Scientist: The target is a CAP domain-containing protein from a Microthrixaceae bacterium, and the binder is a nanobody.

Target sequence: MKTRAKTLLLVPVLAFLLAGCEGGEFARSIQLTNQYREAHGVHVVLNNATLQAKAQNWAEVLAAEGRLVHSNLAEGAGGGWHALGENLAMASSIDEAQQLFVNSPSHRRTLVSSRYNQVGVGVATRGGRYYVVQVFGG

Starting nanobody: QVQLVESGGGLVQVGGSLRLSCVVSGSIDNLYLMGWYRQAPGKRREMVADISLFGSANYAGSVKGRFTISRDNAKKTSYLQMNNVKPEDTGVYYCRLISYYSYWGQGTQVTVSS

Predicted structure:
């Protein structure tokens, strides 16, 4: 079990990383997202395992397809959400994907929306490209 | 309940051909990605090929040009045509489905003999 306490100094969050996964990549995406949210006066989002599994599965579909298409947001997200959102990027690195989100008004609006308090991130690599999926819930 | 059932495994001579099938049963829609993975003894399970609902097919470098993946959406079935097989292709072949969840078959043994 790996704890991500450094990303959430005020509220410890247990991040459950699967053995053999590139946990550093989706953890980096969450870290960058929360840095951006805090800089804009918005509460952090916490990792949600169901949203993470959904995001990971969709990242694998996008990587196999080689293009970006939004998922059906409710599929695989679990119940009980008042709001769901999704950001998608194809980039050469996790940090570049995050910069693409920040530089796009629609993605940025999702990044800093106070409607969300949880996130799941999926990352798949194909053909030298990262496919990054962020699924937000609140 | 969703089930994935592989068939077509068995013994094949080096240089020969074999066709694997994976049938998806149960009430499930949106078969976004169907794929084949394999595992040799003592090795990690590795991707062999996958094919998206949109028709994009991808292959591991070690099988490109020899294996072909296809799917029949009406029958909820994927196929792996294995041509010019090599000893290195020996292993248990698992089919995989991504819908809104990820599903795996139980596997079918392929043994390549000289």
């Amino acid at each position: 079990m790996k704890t991500r306490a450094k990303t959430l100094l005020l509220v410890p969050v247990l991040a459950f990383l699967l053995a053999g996964c590139e946990g550093g990549e989706f953890a980096r995406s969450i870290q960058l997202t929360n840095q951006y949210r805090e800089a804009h006066g918005v509460h952090v989002v916490l990792n949600n395992a169901t949203l993470q599994a959904k995001a990971q599965n969709w990242a694998e579909v996008l990587a196999a397809e080689g293009r970006l298409v939004h998922s059906n947001l409710a599929e695989g997200a679990g119940g009980g959400w008042h709001a769901l959102g999704e950001n998608l990027a194809m980039a050469s690195s996790i940090d570049e994907a995050q910069q693409l989100f920040v530089n796009s008004p629609s993605h940025r609006r999702t990044l800093v929306s106070s409607r969300y308090n949880q996130v799941g991130v999926g990352v798949a690599t194909r053909g030298g490209r990262y496919y990054v999926v962020q699924v937000f819930g609140g | 309940q969703v089930q994935l059932v592989e068939s077509g495994g068995g013994l094949v001579q080096v240089g020969g051909s074999l066709r694997l099938s994976c049938v998806v049963s149960g009430s499930i829609d949106n078969l976004y990605l169907m794929g084949w993975y394999r595992q040799a003894p003592g090795k990690r399970r590795e991707m062999v090929a996958d094919i998206s609902l949109f028709g994009s097919a991808n292959y591991a470098g070690s099988v490109k040009g020899r294996f072909t993946i296809s799917r029949d959406n009406a029958k909820k079935t994927s196929y792996l045509q294995m041509n010019n097989v090599k000893p290195e292709d020996t292993g248990v072949y698992y089919c995989r489905l991504i819908s809104y969840y990820s599903y795996w078959g139980q596997g079918t043994q392929v043994t390549v003999s000289s």

Where do they meet?

Colleague: The site centres on a helical stretch of the target carrying N57, W58, E60, V61, A64 and E65. Around it lie loop residues, including R67, V69, E75 and G76, and R126 on a strand. Numbering is sequential along each chain, with no antibody scheme. All the structures and outcomes here are computed predictions, not measurements.

Scientist: With the starting nanobody as the baseline, what does L31T in CDR1 do?

Colleague: It ranks about the same, so the baseline stays. Neither leucine nor threonine keeps a steady contact with the target here. The backbone of binder Y100 gains a hydrogen bond to target N57, without evident benefit.

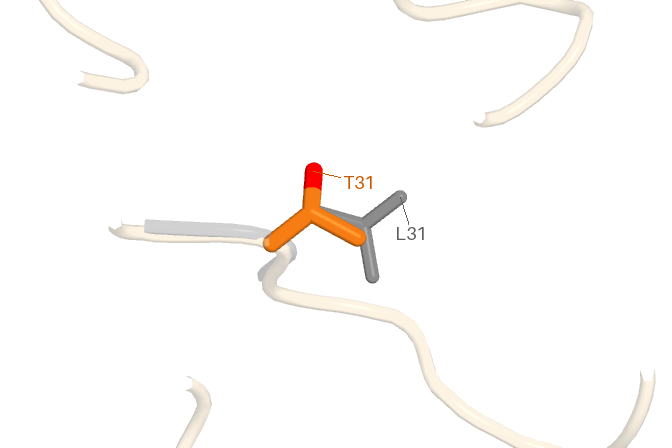
L31T, with the old side chain gray and the new one orange; target residues, blue in close-ups, are too distant to appear. The close-ups each come from a single predicted structure, whose polar contacts are dashed; only those that persist from model to model count as bonds in the text.

Scientist: What about Y100G in CDR3?

Colleague: That design ranks better and becomes the baseline. Tyrosine rests against target E75 and G76, whereas glycine only grazes them and N57. Binder Y101 now lies against target G76, although some packing on target R126 and E60 is lost. Removing the bulky ring may let the loop settle more comfortably.

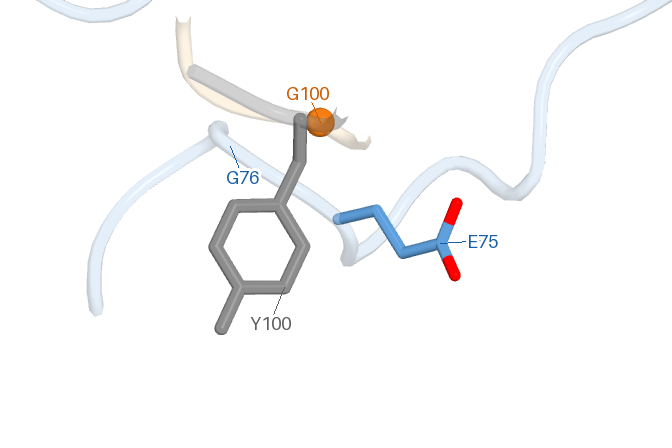
Y100G beside target E75 and G76.

Scientist: And D50N/F54D/G100L/Y101L, across CDR2 and CDR3?

Colleague: The ranking hardly moves, and the swaps are dropped. Binder position 50 still skims target A64, while D54 puts a negative charge beside the acidic target E65. Binder L100 gains packing against target E75, but L101 gives up the tyrosine's contact with target G76. Gains and losses may cancel.

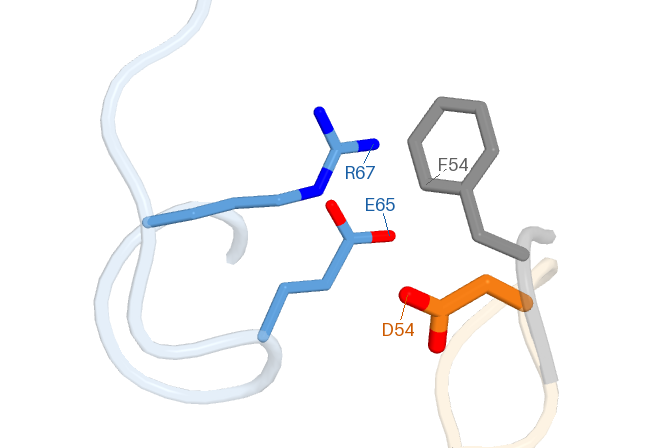
F54D with target E65 and R67.

Scientist: How does Y32D in CDR1 fare?

Colleague: It ranks far worse. The tyrosine lies against target W58, V61 and E75 and hydrogen-bonds to E75. Aspartate still reaches W58 and V61 but loses E75, and binder D29 ends up near that glutamate. Both the missing ring and repulsion between acids probably contribute.

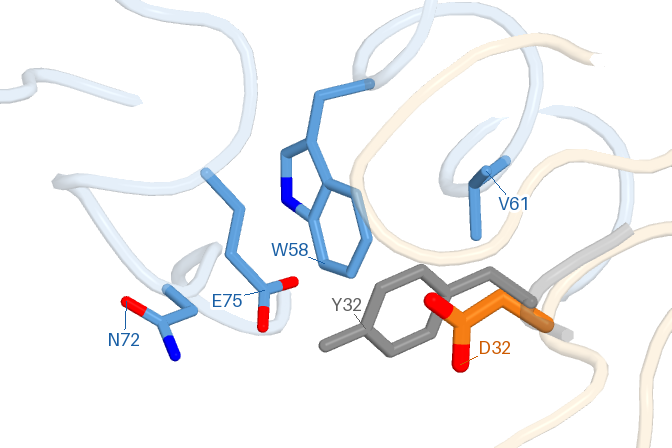
Y32D among target W58, V61, N72 and E75.

Scientist: What happens with N30D/L53Y/A57T/G100Y?

Colleague: This design ranks far worse, and it cannot be placed reliably on the target. In the baseline, binder N30 hydrogen-bonds to target E75, so an aspartate there might be repelled. Binder L53 and A57 have no steady contacts to lose, and G100Y undoes the earlier gain. No single swap can be blamed.

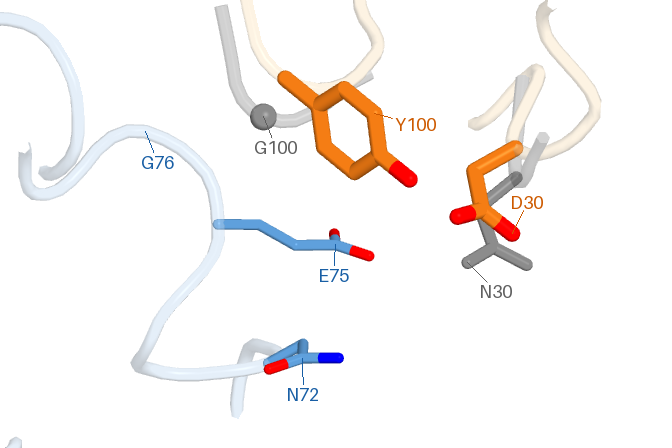
G100Y and N30D with target N72, E75 and G76.

Scientist: What does S56K do in CDR2?

Colleague: It ranks level with the baseline, so serine stays. Serine just brushes target A64 and E65, while lysine lies along E65 and hydrogen-bonds to its backbone. Binder N58 regains packing against target R126, but binder F54 loses its own against target E65, perhaps an even trade.

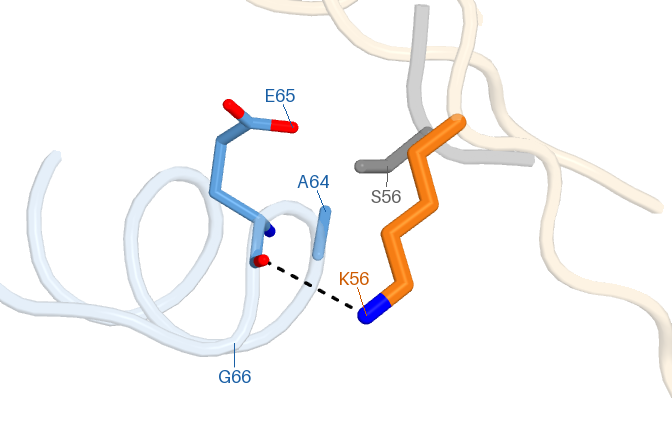
S56K near target A64, E65 and G66.

Scientist: And S56V at the same position?

Colleague: There is no real change in rank. Valine makes only glancing contact with target A64, E65 and R126, and binder F54 again comes away from E65. A small hydrophobic side chain seems to find little to grip here.

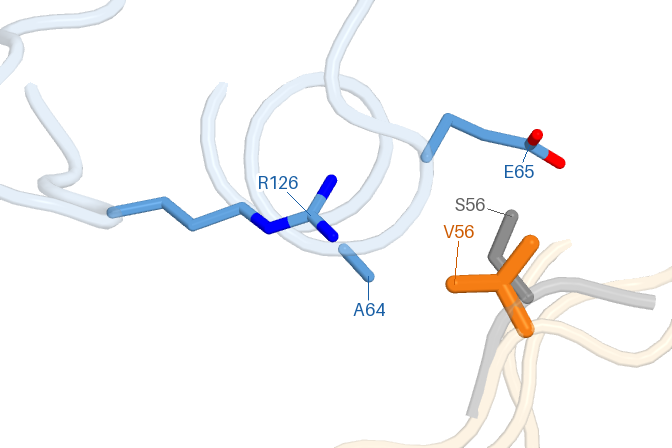
S56V near target A64, E65 and R126.

Scientist: How about L33Y/F54V/I98L/S102A?

Colleague: That ranks far worse, with no dependable pose. In the baseline, binder L33 sits against target E60, V61 and A64, and binder I98 against target N57 and V61. A larger or differently branched side chain may spoil that fit to the helix. The swaps also shrink binder F54, beside target E65, and remove the hydroxyl of binder S102, so the cause is unresolved.

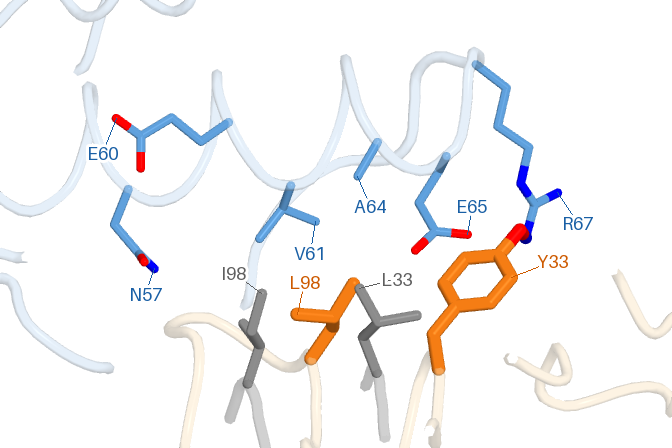
L33Y and I98L with target N57, E60, V61, A64, E65 and R67.

Scientist: What comes of D50T/S56A/Y101F/S102R?

Colleague: It ranks about even and is not kept. Binder R102 adds a salt bridge to target E60 and a hydrogen bond to target N57, which serine only grazes. Binder F101 preserves the packing against target G76, while binder T50 and A56 make little or no contact. The contacts don't explain why the new bonds bring no advantage.

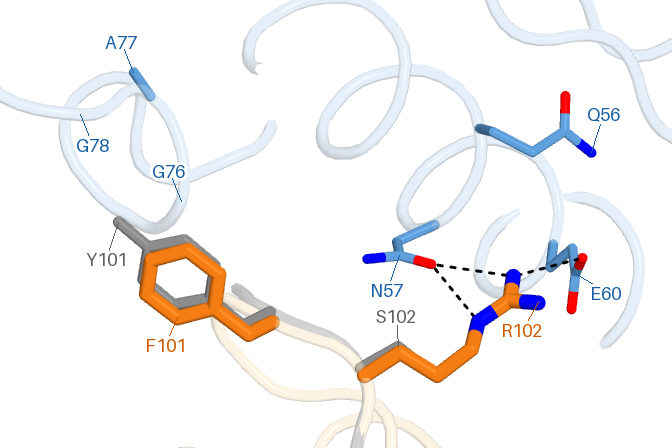
Y101F and S102R with target residues including N57, E60 and G76.

Scientist: And R96Y/I98D/G100S/Y101W, all in CDR3?

Colleague: The design ranks far worse, and its placement is uncertain. It removes binder R96, which forms a salt bridge with target E60 and a hydrogen bond with target N57. It also puts an acid where binder I98 covers the hydrophobic target V61. Either could be costly, as could the added bulk at binder positions 100 and 101.

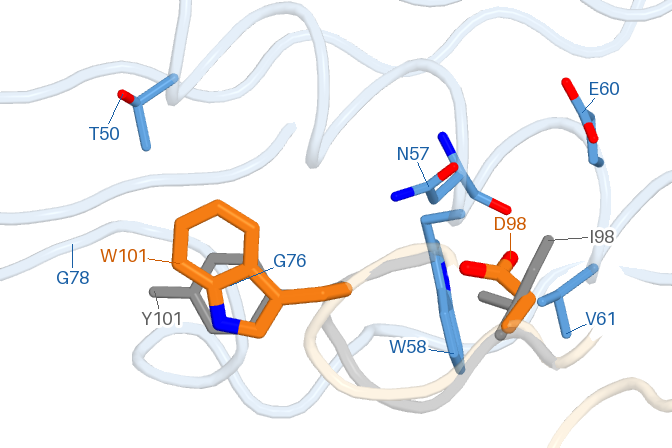
I98D and Y101W laid onto the earlier design's pose, near target N57, W58, E60, V61 and G76.

Scientist: What about Y32N/L33F/D50L/S56E?

Colleague: It ranks far worse too, and no trustworthy pose emerges. The binder loses the Y32 ring from target W58 and V61, and enlarges L33 where it meets the helix. L50 removes a charge, and E56 adds one to the binder near target E65. Poorer packing and repulsion are plausible, but their effects can't be separated.

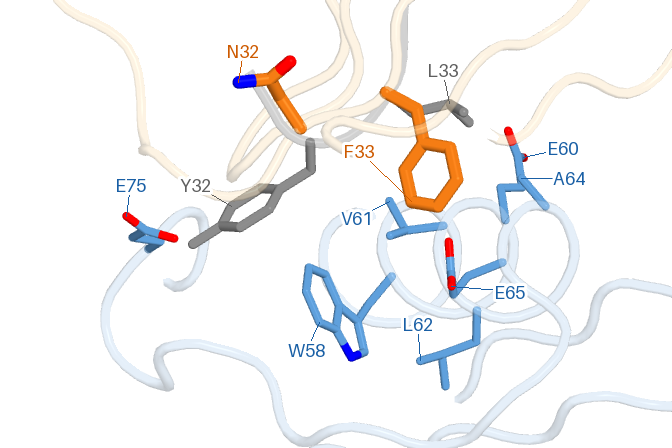
L33F and Y32N laid onto the earlier design's pose, near target W58, E60, V61, A64 and E75.

Scientist: How does L31T/S56K/N58H/Y101L compare?

Colleague: It ranks better, and all four swaps enter the baseline. Binder N58 hydrogen-bonds to the backbone of target A64, whereas H58 packs against target A64 and R126 and hydrogen-bonds to R126. Binder T31 has no steady contact, K56 touches only lightly, and L101 keeps the packing against target G76.

Elsewhere, binder S52 meets target A64, the backbone of binder L53 bonds to target E65, and binder S99 replaces Y32 as a hydrogen-bond partner of target E75. Histidine can accept a hydrogen bond from arginine and stack against it, which may help, but no design tests that swap alone.

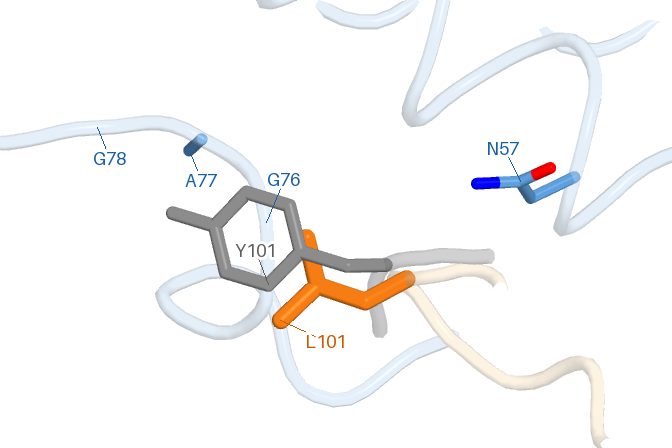
Y101L with target N57, G76, A77 and G78.

Scientist: What if K56S puts the serine back?

Colleague: That ranks worse, so lysine stays. Lysine brushes target A64, E65 and G66, and serine only A64. A positive charge near E65 may help, but since S56K makes no difference in the earlier baseline, its value seems to depend on the accompanying swaps.

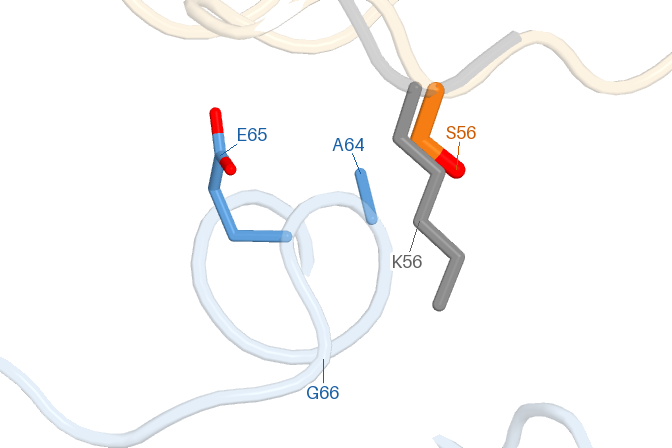
K56S beside target A64, E65 and G66.

Scientist: And G100Y on its own?

Colleague: It ranks worse than the baseline. Glycine's backbone now hydrogen-bonds to target N57 and E75. Tyrosine keeps the N57 bond, packs against target W58, S71, N72 and E75, and bonds to the N72 backbone. Yet E75 loses its bonds to both this position and binder S99. The loop's polar contacts appear to be worth more than the extra packing.

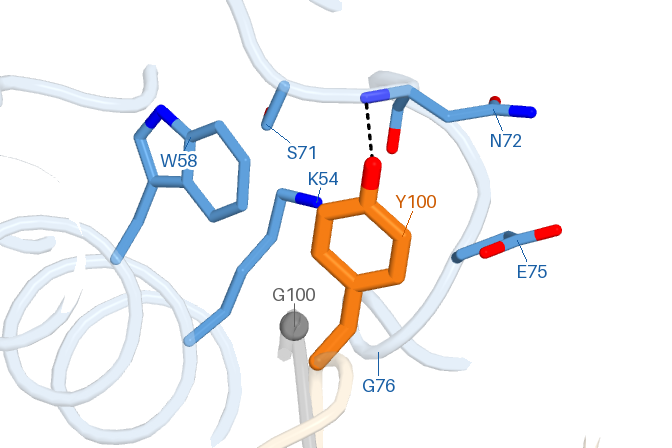
G100Y among target K54, W58, S71, N72, E75 and G76.

Scientist: What does Y32D do in this baseline?

Colleague: Once more it ranks far worse. Tyrosine covers target W58 and V61, while aspartate keeps only V61 and sits close to the like-charged E75. Binder S99 and G100 lose their hydrogen bonds to that glutamate, and binder L53 loses its bond to target E65. In both baselines, an acid seems a poor substitute for the ring on this patch.

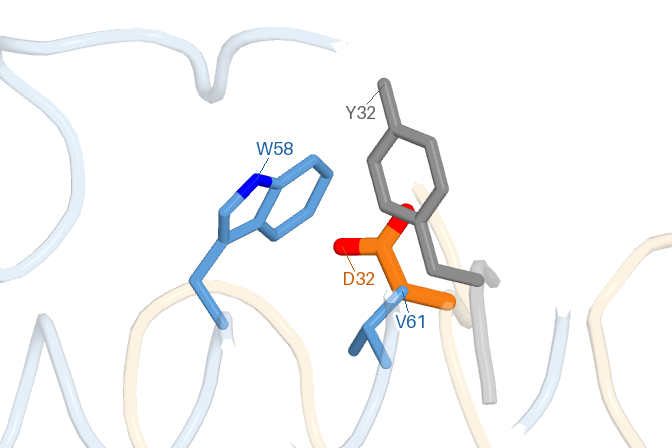
Y32D with target W58 and V61.

Scientist: How about F54Y in CDR2?

Colleague: The rank is essentially unchanged, and phenylalanine stays. Both rings rest against target E65. Tyrosine also reaches target R67, but the added hydroxyl appears to be merely tolerated.

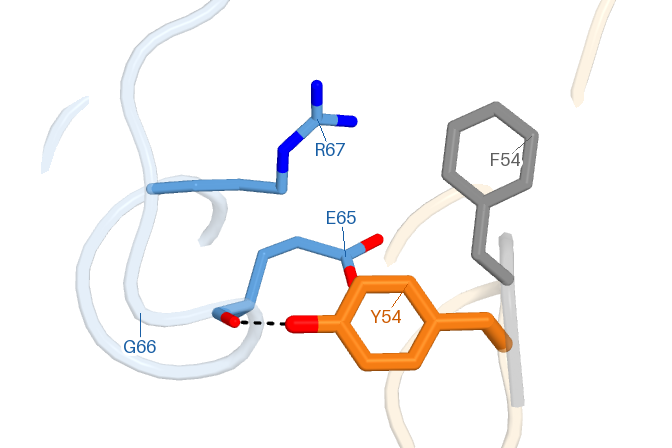
F54Y beside target E65, G66 and R67.

Scientist: What happens with L33D/S99D/G100L/S102R?

Colleague: It ranks far worse, with no reliable position on the target. Aspartate replaces binder L33, which sits against target E60, V61 and A64, and binder S99, which bonds to target E75. Each would bring negative charge toward a glutamate, a likely penalty. G100L may also disturb the loop's backbone bonds, and the effect of S102R, near target N57, can't be separated out.

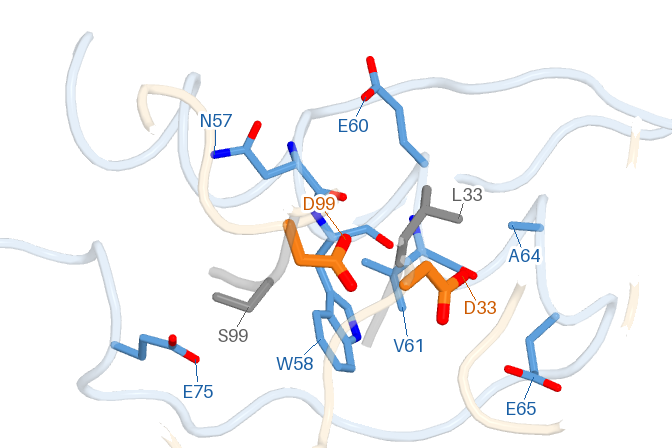
S99D and L33D laid onto the earlier design's pose, near target E60, V61, A64, E65 and E75.

Scientist: And N30G in CDR1?

Colleague: This design ranks better and becomes the baseline. Neither residue holds a steady target contact at this stage, so the effect is probably indirect. Binder T31 gains packing against target V69 and binder F54 against target R67, while binder S52 leaves target A64. Glycine's backbone freedom may let CDR1 sit differently.

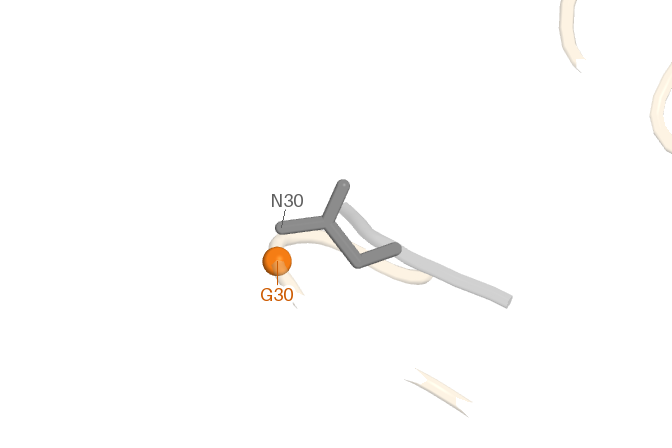
N30G, with the old binder laid onto the new pose and no target residue close enough to draw.

Scientist: Which design is best overall?

Colleague: The one carrying N30G/L31T/S56K/N58H/Y100G/Y101L. It ranks far better than the start, and its predicted interface is confident.

Final nanobody: QVQLVESGGGLVQVGGSLRLSCVVSGSIDGTYLMGWYRQAPGKRREMVADISLFGKAHYAGSVKGRFTISRDNAKKTSYLQMNNVKPEDTGVYYCRLISGLSYWGQGTQVTVSS

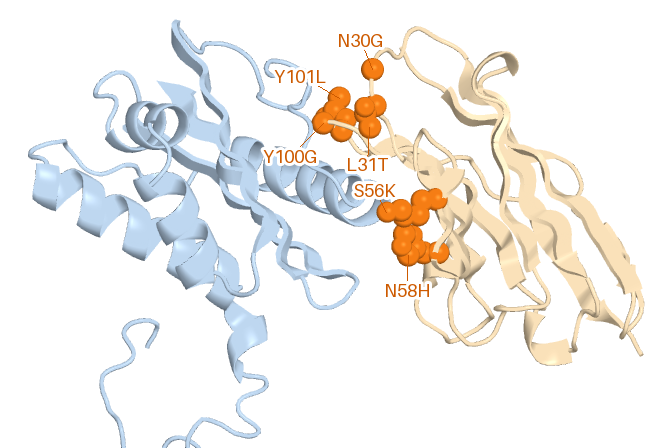
The whole final complex, with the target pale blue, the binder pale orange and side chains that differ from the start as orange spheres.

Scientist: So what does this target want from a binder?

Colleague: The predictions favor hydrophobic packing on the helix, surrounded by matched polar partners. Aliphatic L33 and I98 on the binder cover target V61 and its neighbours. Binder R96 pairs with target E60, and binder D50 and H58 engage target R126. These positions change only in combinations, so their individual roles are inferred.

In CDR2, binder S52, K56 and the L53 backbone gather around target E65, and either phenylalanine or tyrosine serves at position 54. In CDR3, small S99 and G100 hydrogen-bond to target E75, with binder L101 packing alongside. In CDR1, the predictions favor glycine at 30, with T31 against target W58, E65 and V69. They also strongly prefer tyrosine to aspartate at binder position 32, although Y32 is not among the final design's main contacts.

They argue against tyrosine at binder position 100 and, less directly, against new acids facing target V61 or E75, or aromatic rings in place of binder L33. Extra contacts alone do not ensure a better rank, especially when they displace the hydrogen bonds to target E75.